Scientist: Which surface does this binder cover? The target is the folate-pathway enzyme 2-amino-4-hydroxy-6-hydroxymethyldihydropteridine pyrophosphokinase from Treponema, and the binder is a 63-residue minibinder.

Target sequence: MAGEFVVLGLGSNRKNDGLDCVGLLGEAVRELSPSFSRFCCSSIYRTKPMYVEAQDDFFNMAMCGVLRERWEPLRFLGEIHRIEALLGRNRAAEIRNGPRSLDIDIEYFGGMKISEPDLTVPHPRVHERAFVLVPACEALSAFGGQDALIEEYSTFLGRIGACGVEKFMDSRDFQNLRARV

Starting binder: MKMSYEEFLEEVKKEVEKKNKNKTKEEYEELFEYGIELYKKSKDKKTRAQIFIALYYLKKMIR

Colleague: It covers a mostly helical patch. One target helix supplies L19, D20, V22, G23 and E27, another near the C-terminus supplies D173, F174, L177 and R180, and a strand adds F168 and M169. The binder meets them with its second and third helices. Every structure and outcome here is computed, so effects on binding are plausible estimates from a model and not measurements.

Scientist: Each variant is compared with the incumbent, the best design so far. What does I36F, in helix 2, do?

Colleague: Predicted affinity falls sharply. The binder's I36 rests against the target's R180, and with phenylalanine the model cannot place the binder reliably. A rigid aromatic ring may need more room than this spot offers.

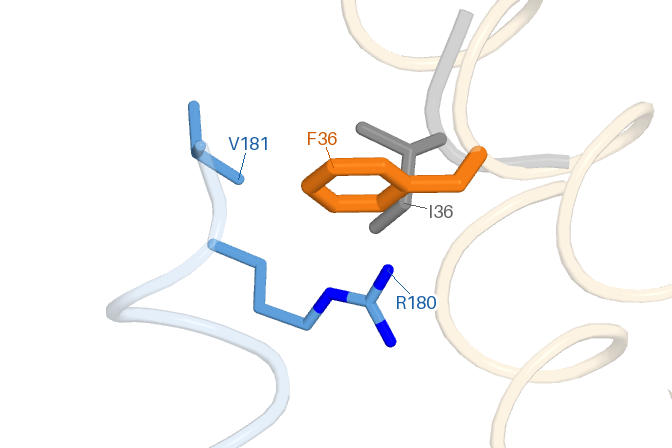
I36F beside target R180 and V181, with the old side chain in gray, the new one in orange and target residues in blue. These views use one predicted model apiece and draw its polar contacts as dashes; the text counts only contacts that most of the models share.

Scientist: And R63Q, at the binder's C-terminus?

Colleague: It is predicted to improve binding, and becomes the incumbent. Neither side chain holds a lasting contact with the target, although the binder's Y56 gains one with target F168. The local contacts don't explain the benefit.

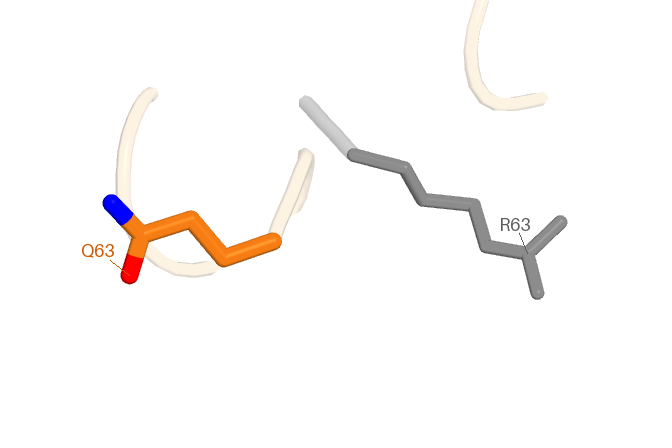
R63Q, with no target residue near enough to be drawn.

Scientist: What about F32K+E33D in helix 2?

Colleague: That pair is expected to reduce affinity greatly. The binder's F32 lies against target L177, and its E33 forms a salt bridge with target R180. With both replaced, no dependable complex emerges. Lysine puts a charge beside a leucine, and aspartate shortens the acid's reach, so either could contribute.

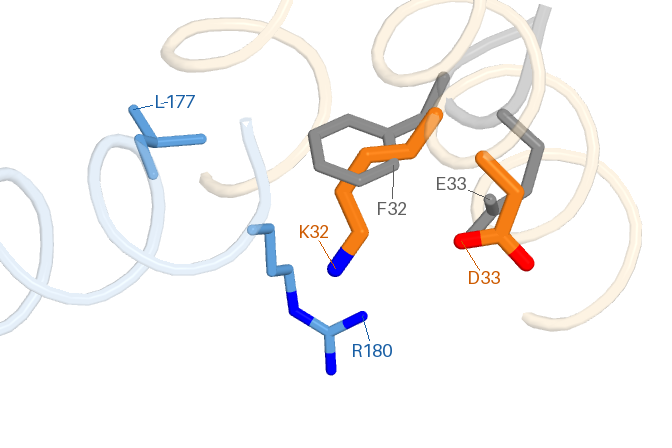
F32K+E33D with target L177 and R180.

Scientist: How does K59M fare, in helix 3?

Colleague: It is computed to be favorable and joins R63Q in the incumbent. The lysine has no consistent partner, whereas methionine settles against target D173, and the neighboring binder residue K60 gains a salt bridge to that same aspartate. A flexible, nonpolar side chain may seat this end of the helix better.

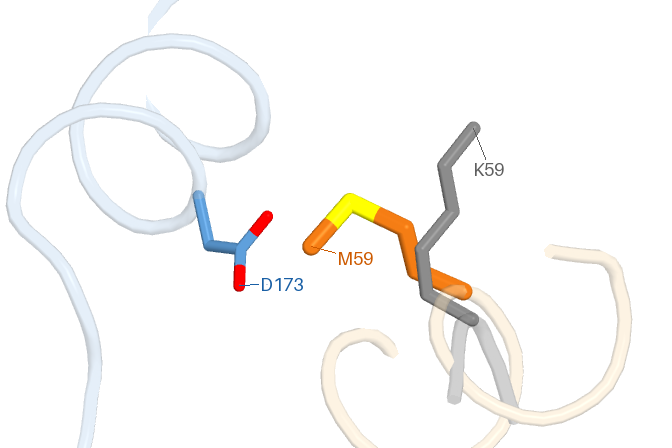
K59M next to target D173.

Scientist: What happens with A49Y, earlier in that helix?

Colleague: Predicted affinity drops steeply. The alanine sits against target G23 and L24. Tyrosine keeps those contacts and reaches target E27, but the binder's Y57 loses target L19. Glycine lets a neighboring helix come very close, so a large ring here probably props the helices apart.

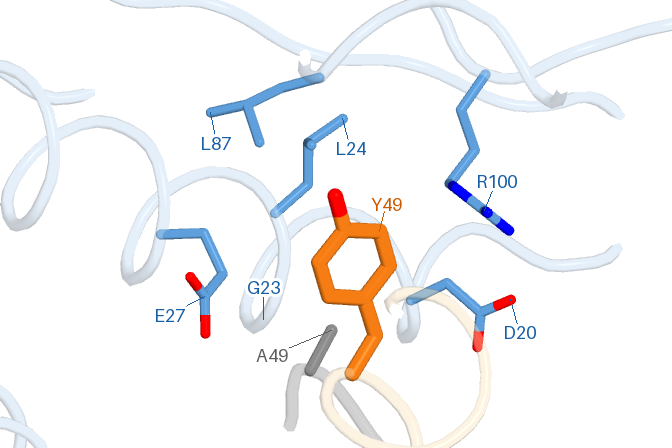
A49Y among target D20, G23, L24, E27, L87 and R100.

Scientist: And F52L, about a turn further along?

Colleague: It is predicted to impair binding severely. The binder's F52 nestles among target G23, F174, L177, R178 and V181, bridging the two helices. With leucine, the binder's position becomes uncertain. Leucine is hydrophobic too, but presumably lacks the size and flat shape to fill this pocket.

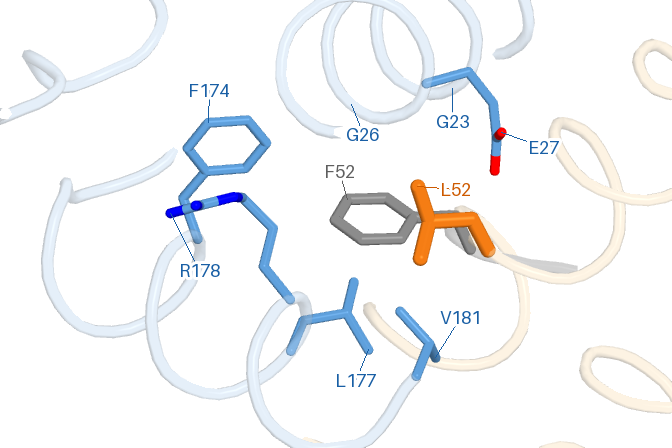
F52L with target G23, G26, E27, F174, L177, R178 and V181.

Scientist: What does A49F give?

Colleague: It is computed to be strongly unfavorable. The ring touches target L19, D20 and G23, where alanine touches G23 and L24. Meanwhile binder K45 loses target L86 and L87, and binder I53 loses target V22. Since tyrosine also fares badly, the likely trouble is bulk, with or without a hydroxyl.

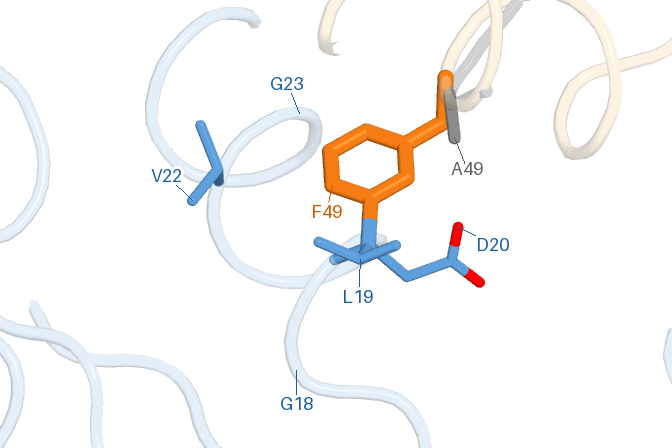
A49F near target G18, L19, D20, V22 and G23, with the old binder superimposed on the new pose.

Scientist: And I36T, back in helix 2?

Colleague: Predicted affinity is essentially unchanged, so the incumbent stays. Threonine only grazes target R180 and V181, while the binder's F32 picks up contact with R180, perhaps compensating. This position seems to accept a smaller branched side chain much more readily than a ring.

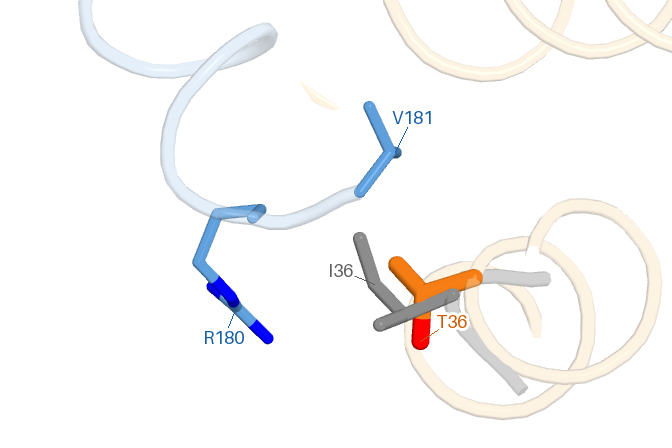
I36T beside target R180 and V181.

Scientist: What about R48Q+F52I, both in helix 3?

Colleague: Together they are expected to reduce affinity drastically. The binder's R48 lies along target E27, near the like-charged R30, and its F52 fills the pocket between the target helices. The variant has no trustworthy placement. The leucine result makes losing the ring a plausible cause, but glutamine's share cannot be separated out.

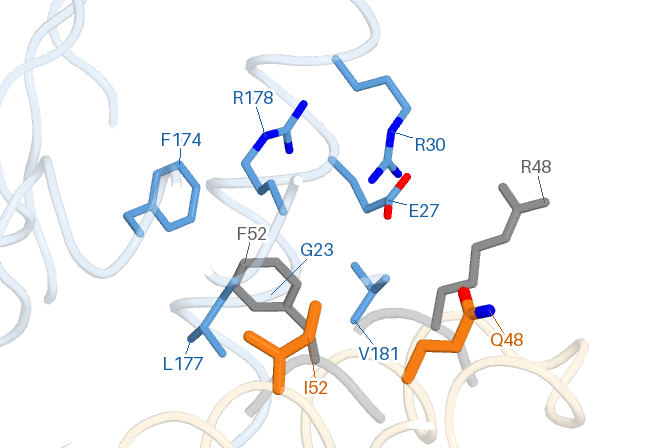
R48Q+F52I with target G23, E27, R30, F174, L177, R178 and V181.

Scientist: How about L55I, also in helix 3?

Colleague: It is computed to be about neutral and is not kept. Leucine just brushes target L177 and V181, and isoleucine makes fuller contact with L177. Either aliphatic shape appears adequate at this edge of the hydrophobic patch.

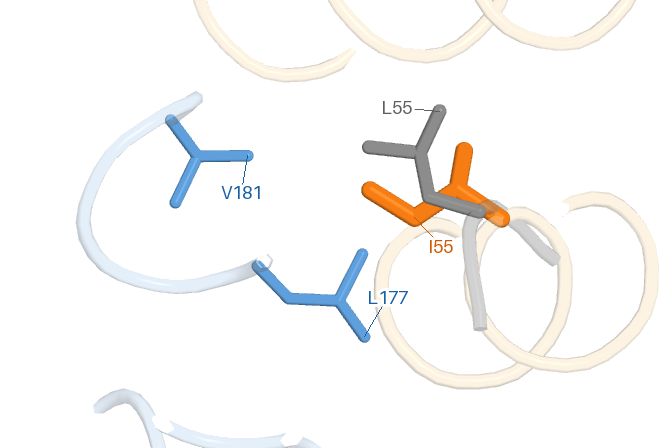
L55I near target L177 and V181.

Scientist: And F32W+K40Y in helix 2?

Colleague: Predicted affinity falls a long way. Tryptophan leans on target R180, where phenylalanine meets L177. Tyrosine trades the lysine's contact with target V181 for a hydrogen bond to the backbone of R180. The larger rings may disturb the fit around the target's tail, though neither can be blamed alone.

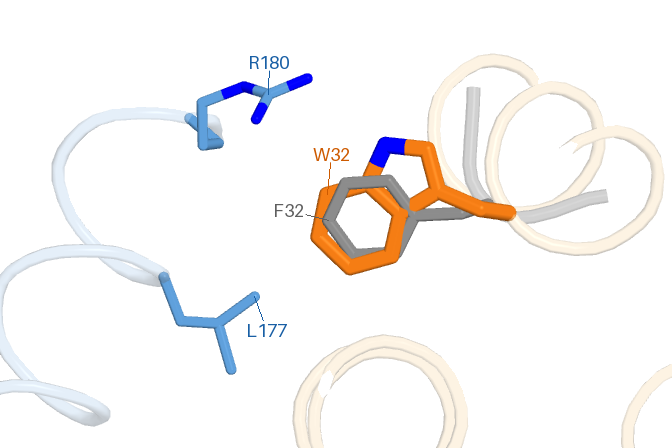
F32W with target L177 and R180.

Scientist: What does E33I do?

Colleague: No real change in binding is predicted, and the incumbent stands. The salt bridge to target R180 disappears, and isoleucine finds no regular partner. The bridge looks dispensable, perhaps because water competes for both charges. That points toward F32K in the earlier F32K+E33D pair, without proving it.

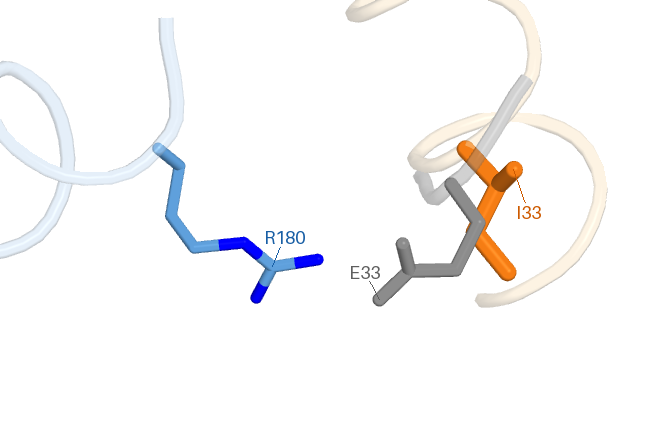
E33I beside target R180.

Scientist: And R48H?

Colleague: Predicted affinity stays about level, so arginine remains. Histidine keeps the contact with target E27, hydrogen-bonds to it, and avoids a full positive charge near target R30. A shorter polar side chain can apparently do the same job.

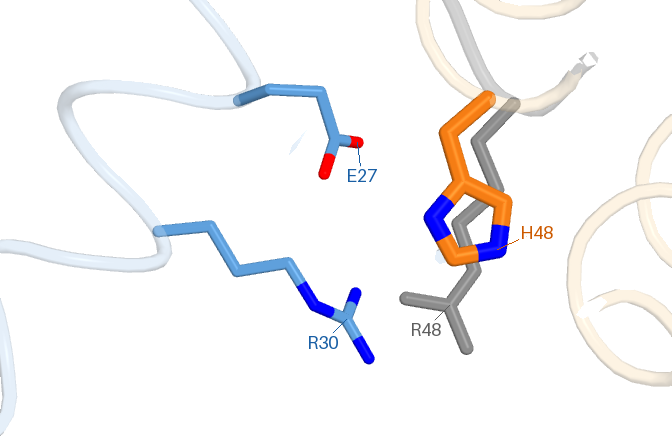
R48H with target E27 and R30.

Scientist: What about R48L?

Colleague: That swap is predicted to impair binding badly, and the model no longer settles on a convincing complex. Leucine also removes the charge near target R30, but cannot hydrogen-bond to target E27. Taken with histidine, this suggests the carboxylate needs a polar partner here.

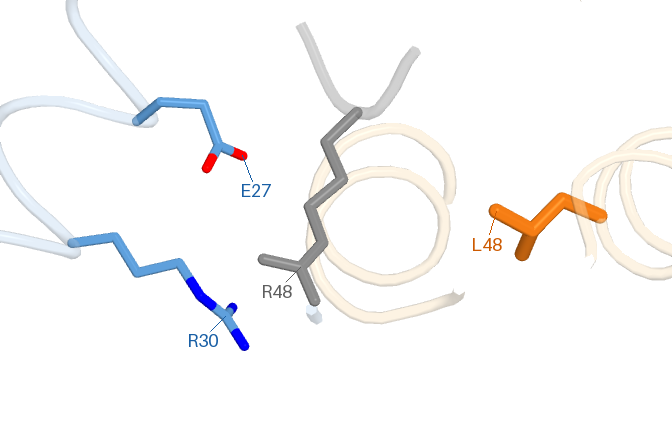
R48L near target E27 and R30, with the variant superimposed on the earlier design's pose.

Scientist: How does K40P+I53T come out, with a swap in each contacting helix?

Colleague: It is computed to be unfavorable. Proline gives up the lysine's contact with target V181 and may strain helix 2. The binder's I53 touches target L19, V22 and F168, whereas threonine keeps L19, loses the others and hydrogen-bonds to the backbone of L19 and G23. Binder Y56 and K60 also lose target D173. Reduced hydrophobic contact and a distorted helix are both possible causes.

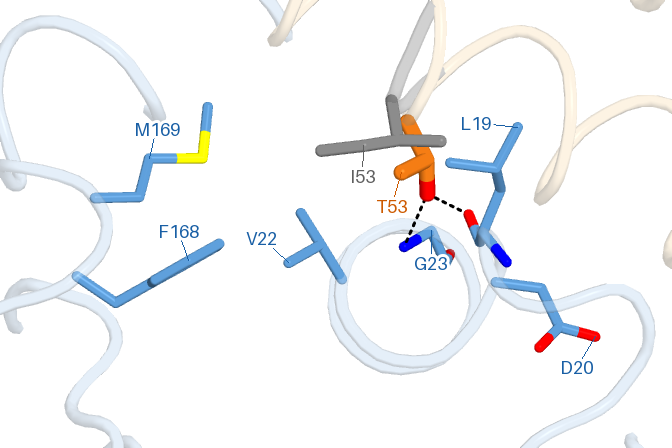
I53T with target L19, D20, V22, G23, F168 and M169.

Scientist: And Y39E, in helix 2?

Colleague: It is expected to reduce affinity. Tyrosine hydrogen-bonds to target E27 and touches target V181. Glutamate still touches V181 and gains a salt bridge with target R30, but puts a negative charge beside E27. Turning a hydrogen bond into repulsion probably costs more than the bridge returns.

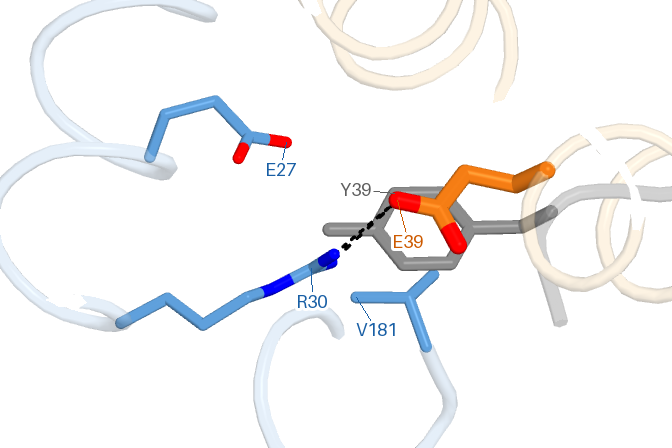
Y39E among target E27, R30 and V181.

Scientist: What about K45V+Q50K, near the start of helix 3?

Colleague: Predicted affinity rises, and both swaps enter the incumbent. The binder's K45 has a salt bridge with target E31 and touches L86 and L87, while valine keeps only L87. At binder position 50, glutamine and lysine alike merely skim target D20. Valine may suit the leucine surface, and lysine may feel the aspartate's charge, but the contacts give no clear explanation and neither swap is tested alone.

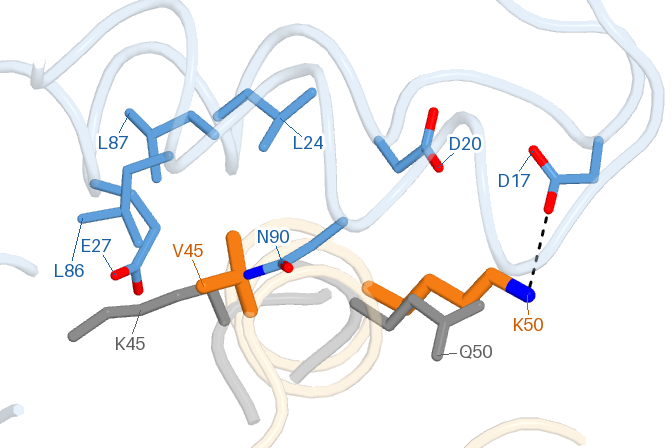
K45V+Q50K with target D17, D20, L24, E27, L86, L87 and N90.

Scientist: And F52Y+L55F?

Colleague: The pair is computed to be highly unfavorable, with no credible docked arrangement. Tyrosine would add a hydroxyl to the pocket that F52 occupies, lined by target residues including M169 and F174. Phenylalanine would add bulk where L55 lightly meets target L177 and V181. Either could crowd the site.

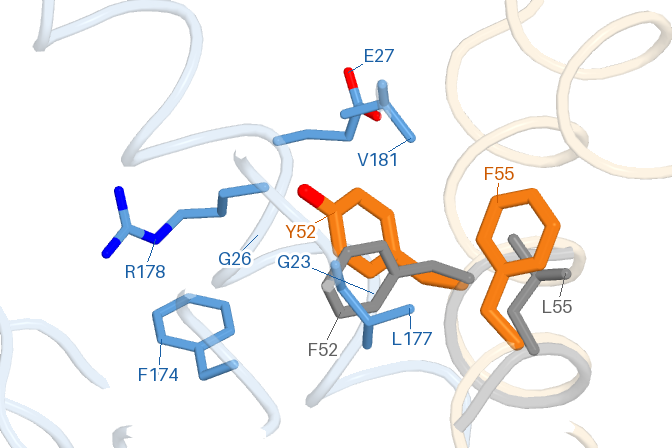
F52Y+L55F with target G23, G26, E27, F174, L177, R178 and V181.

Scientist: Which design is best overall?

Colleague: The one carrying K45V+Q50K+K59M+R63Q. It is predicted to bind far better than the starting design, and its interface is modelled with confidence. In that complex, binder M59 touches target D173 and L177, and Q63 now hydrogen-bonds to D173.

Final binder: MKMSYEEFLEEVKKEVEKKNKNKTKEEYEELFEYGIELYKKSKDVKTRAKIFIALYYLMKMIQ

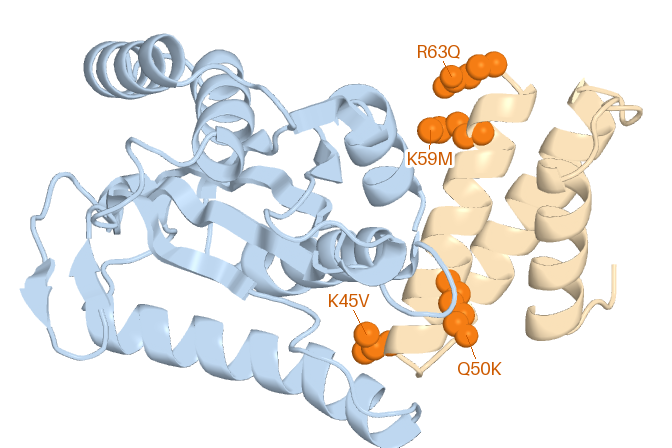
The whole final complex, with the target in pale blue, the binder in pale orange and the side chains that differ from the start as orange spheres.

Scientist: So what does this target want from a binder?

Colleague: The predictions favor a closely fitted hydrophobic center on helix 3: phenylalanine at binder position 52 between the target helices, and a small residue at 49 against target G23. The best design surrounds these with I53 on target L19, V22 and F168, Y56 across the strand and L177, and F32 on L177.

Around that center, they favor hydrogen-bond donors facing target E27, namely tyrosine at binder position 39 and arginine or histidine at 48. They also favor methionine at 59, with K60 and Q63 gathered around target D173, and valine at 45 together with lysine at 50. Binder positions 33 and 55 tolerate isoleucine, and 36 tolerates threonine.

They argue against aromatic rings at binder positions 36 and 49, leucine at 48 or 52, and an acid at 39. An added contact is no guarantee of higher predicted affinity, especially when it disturbs the existing fit.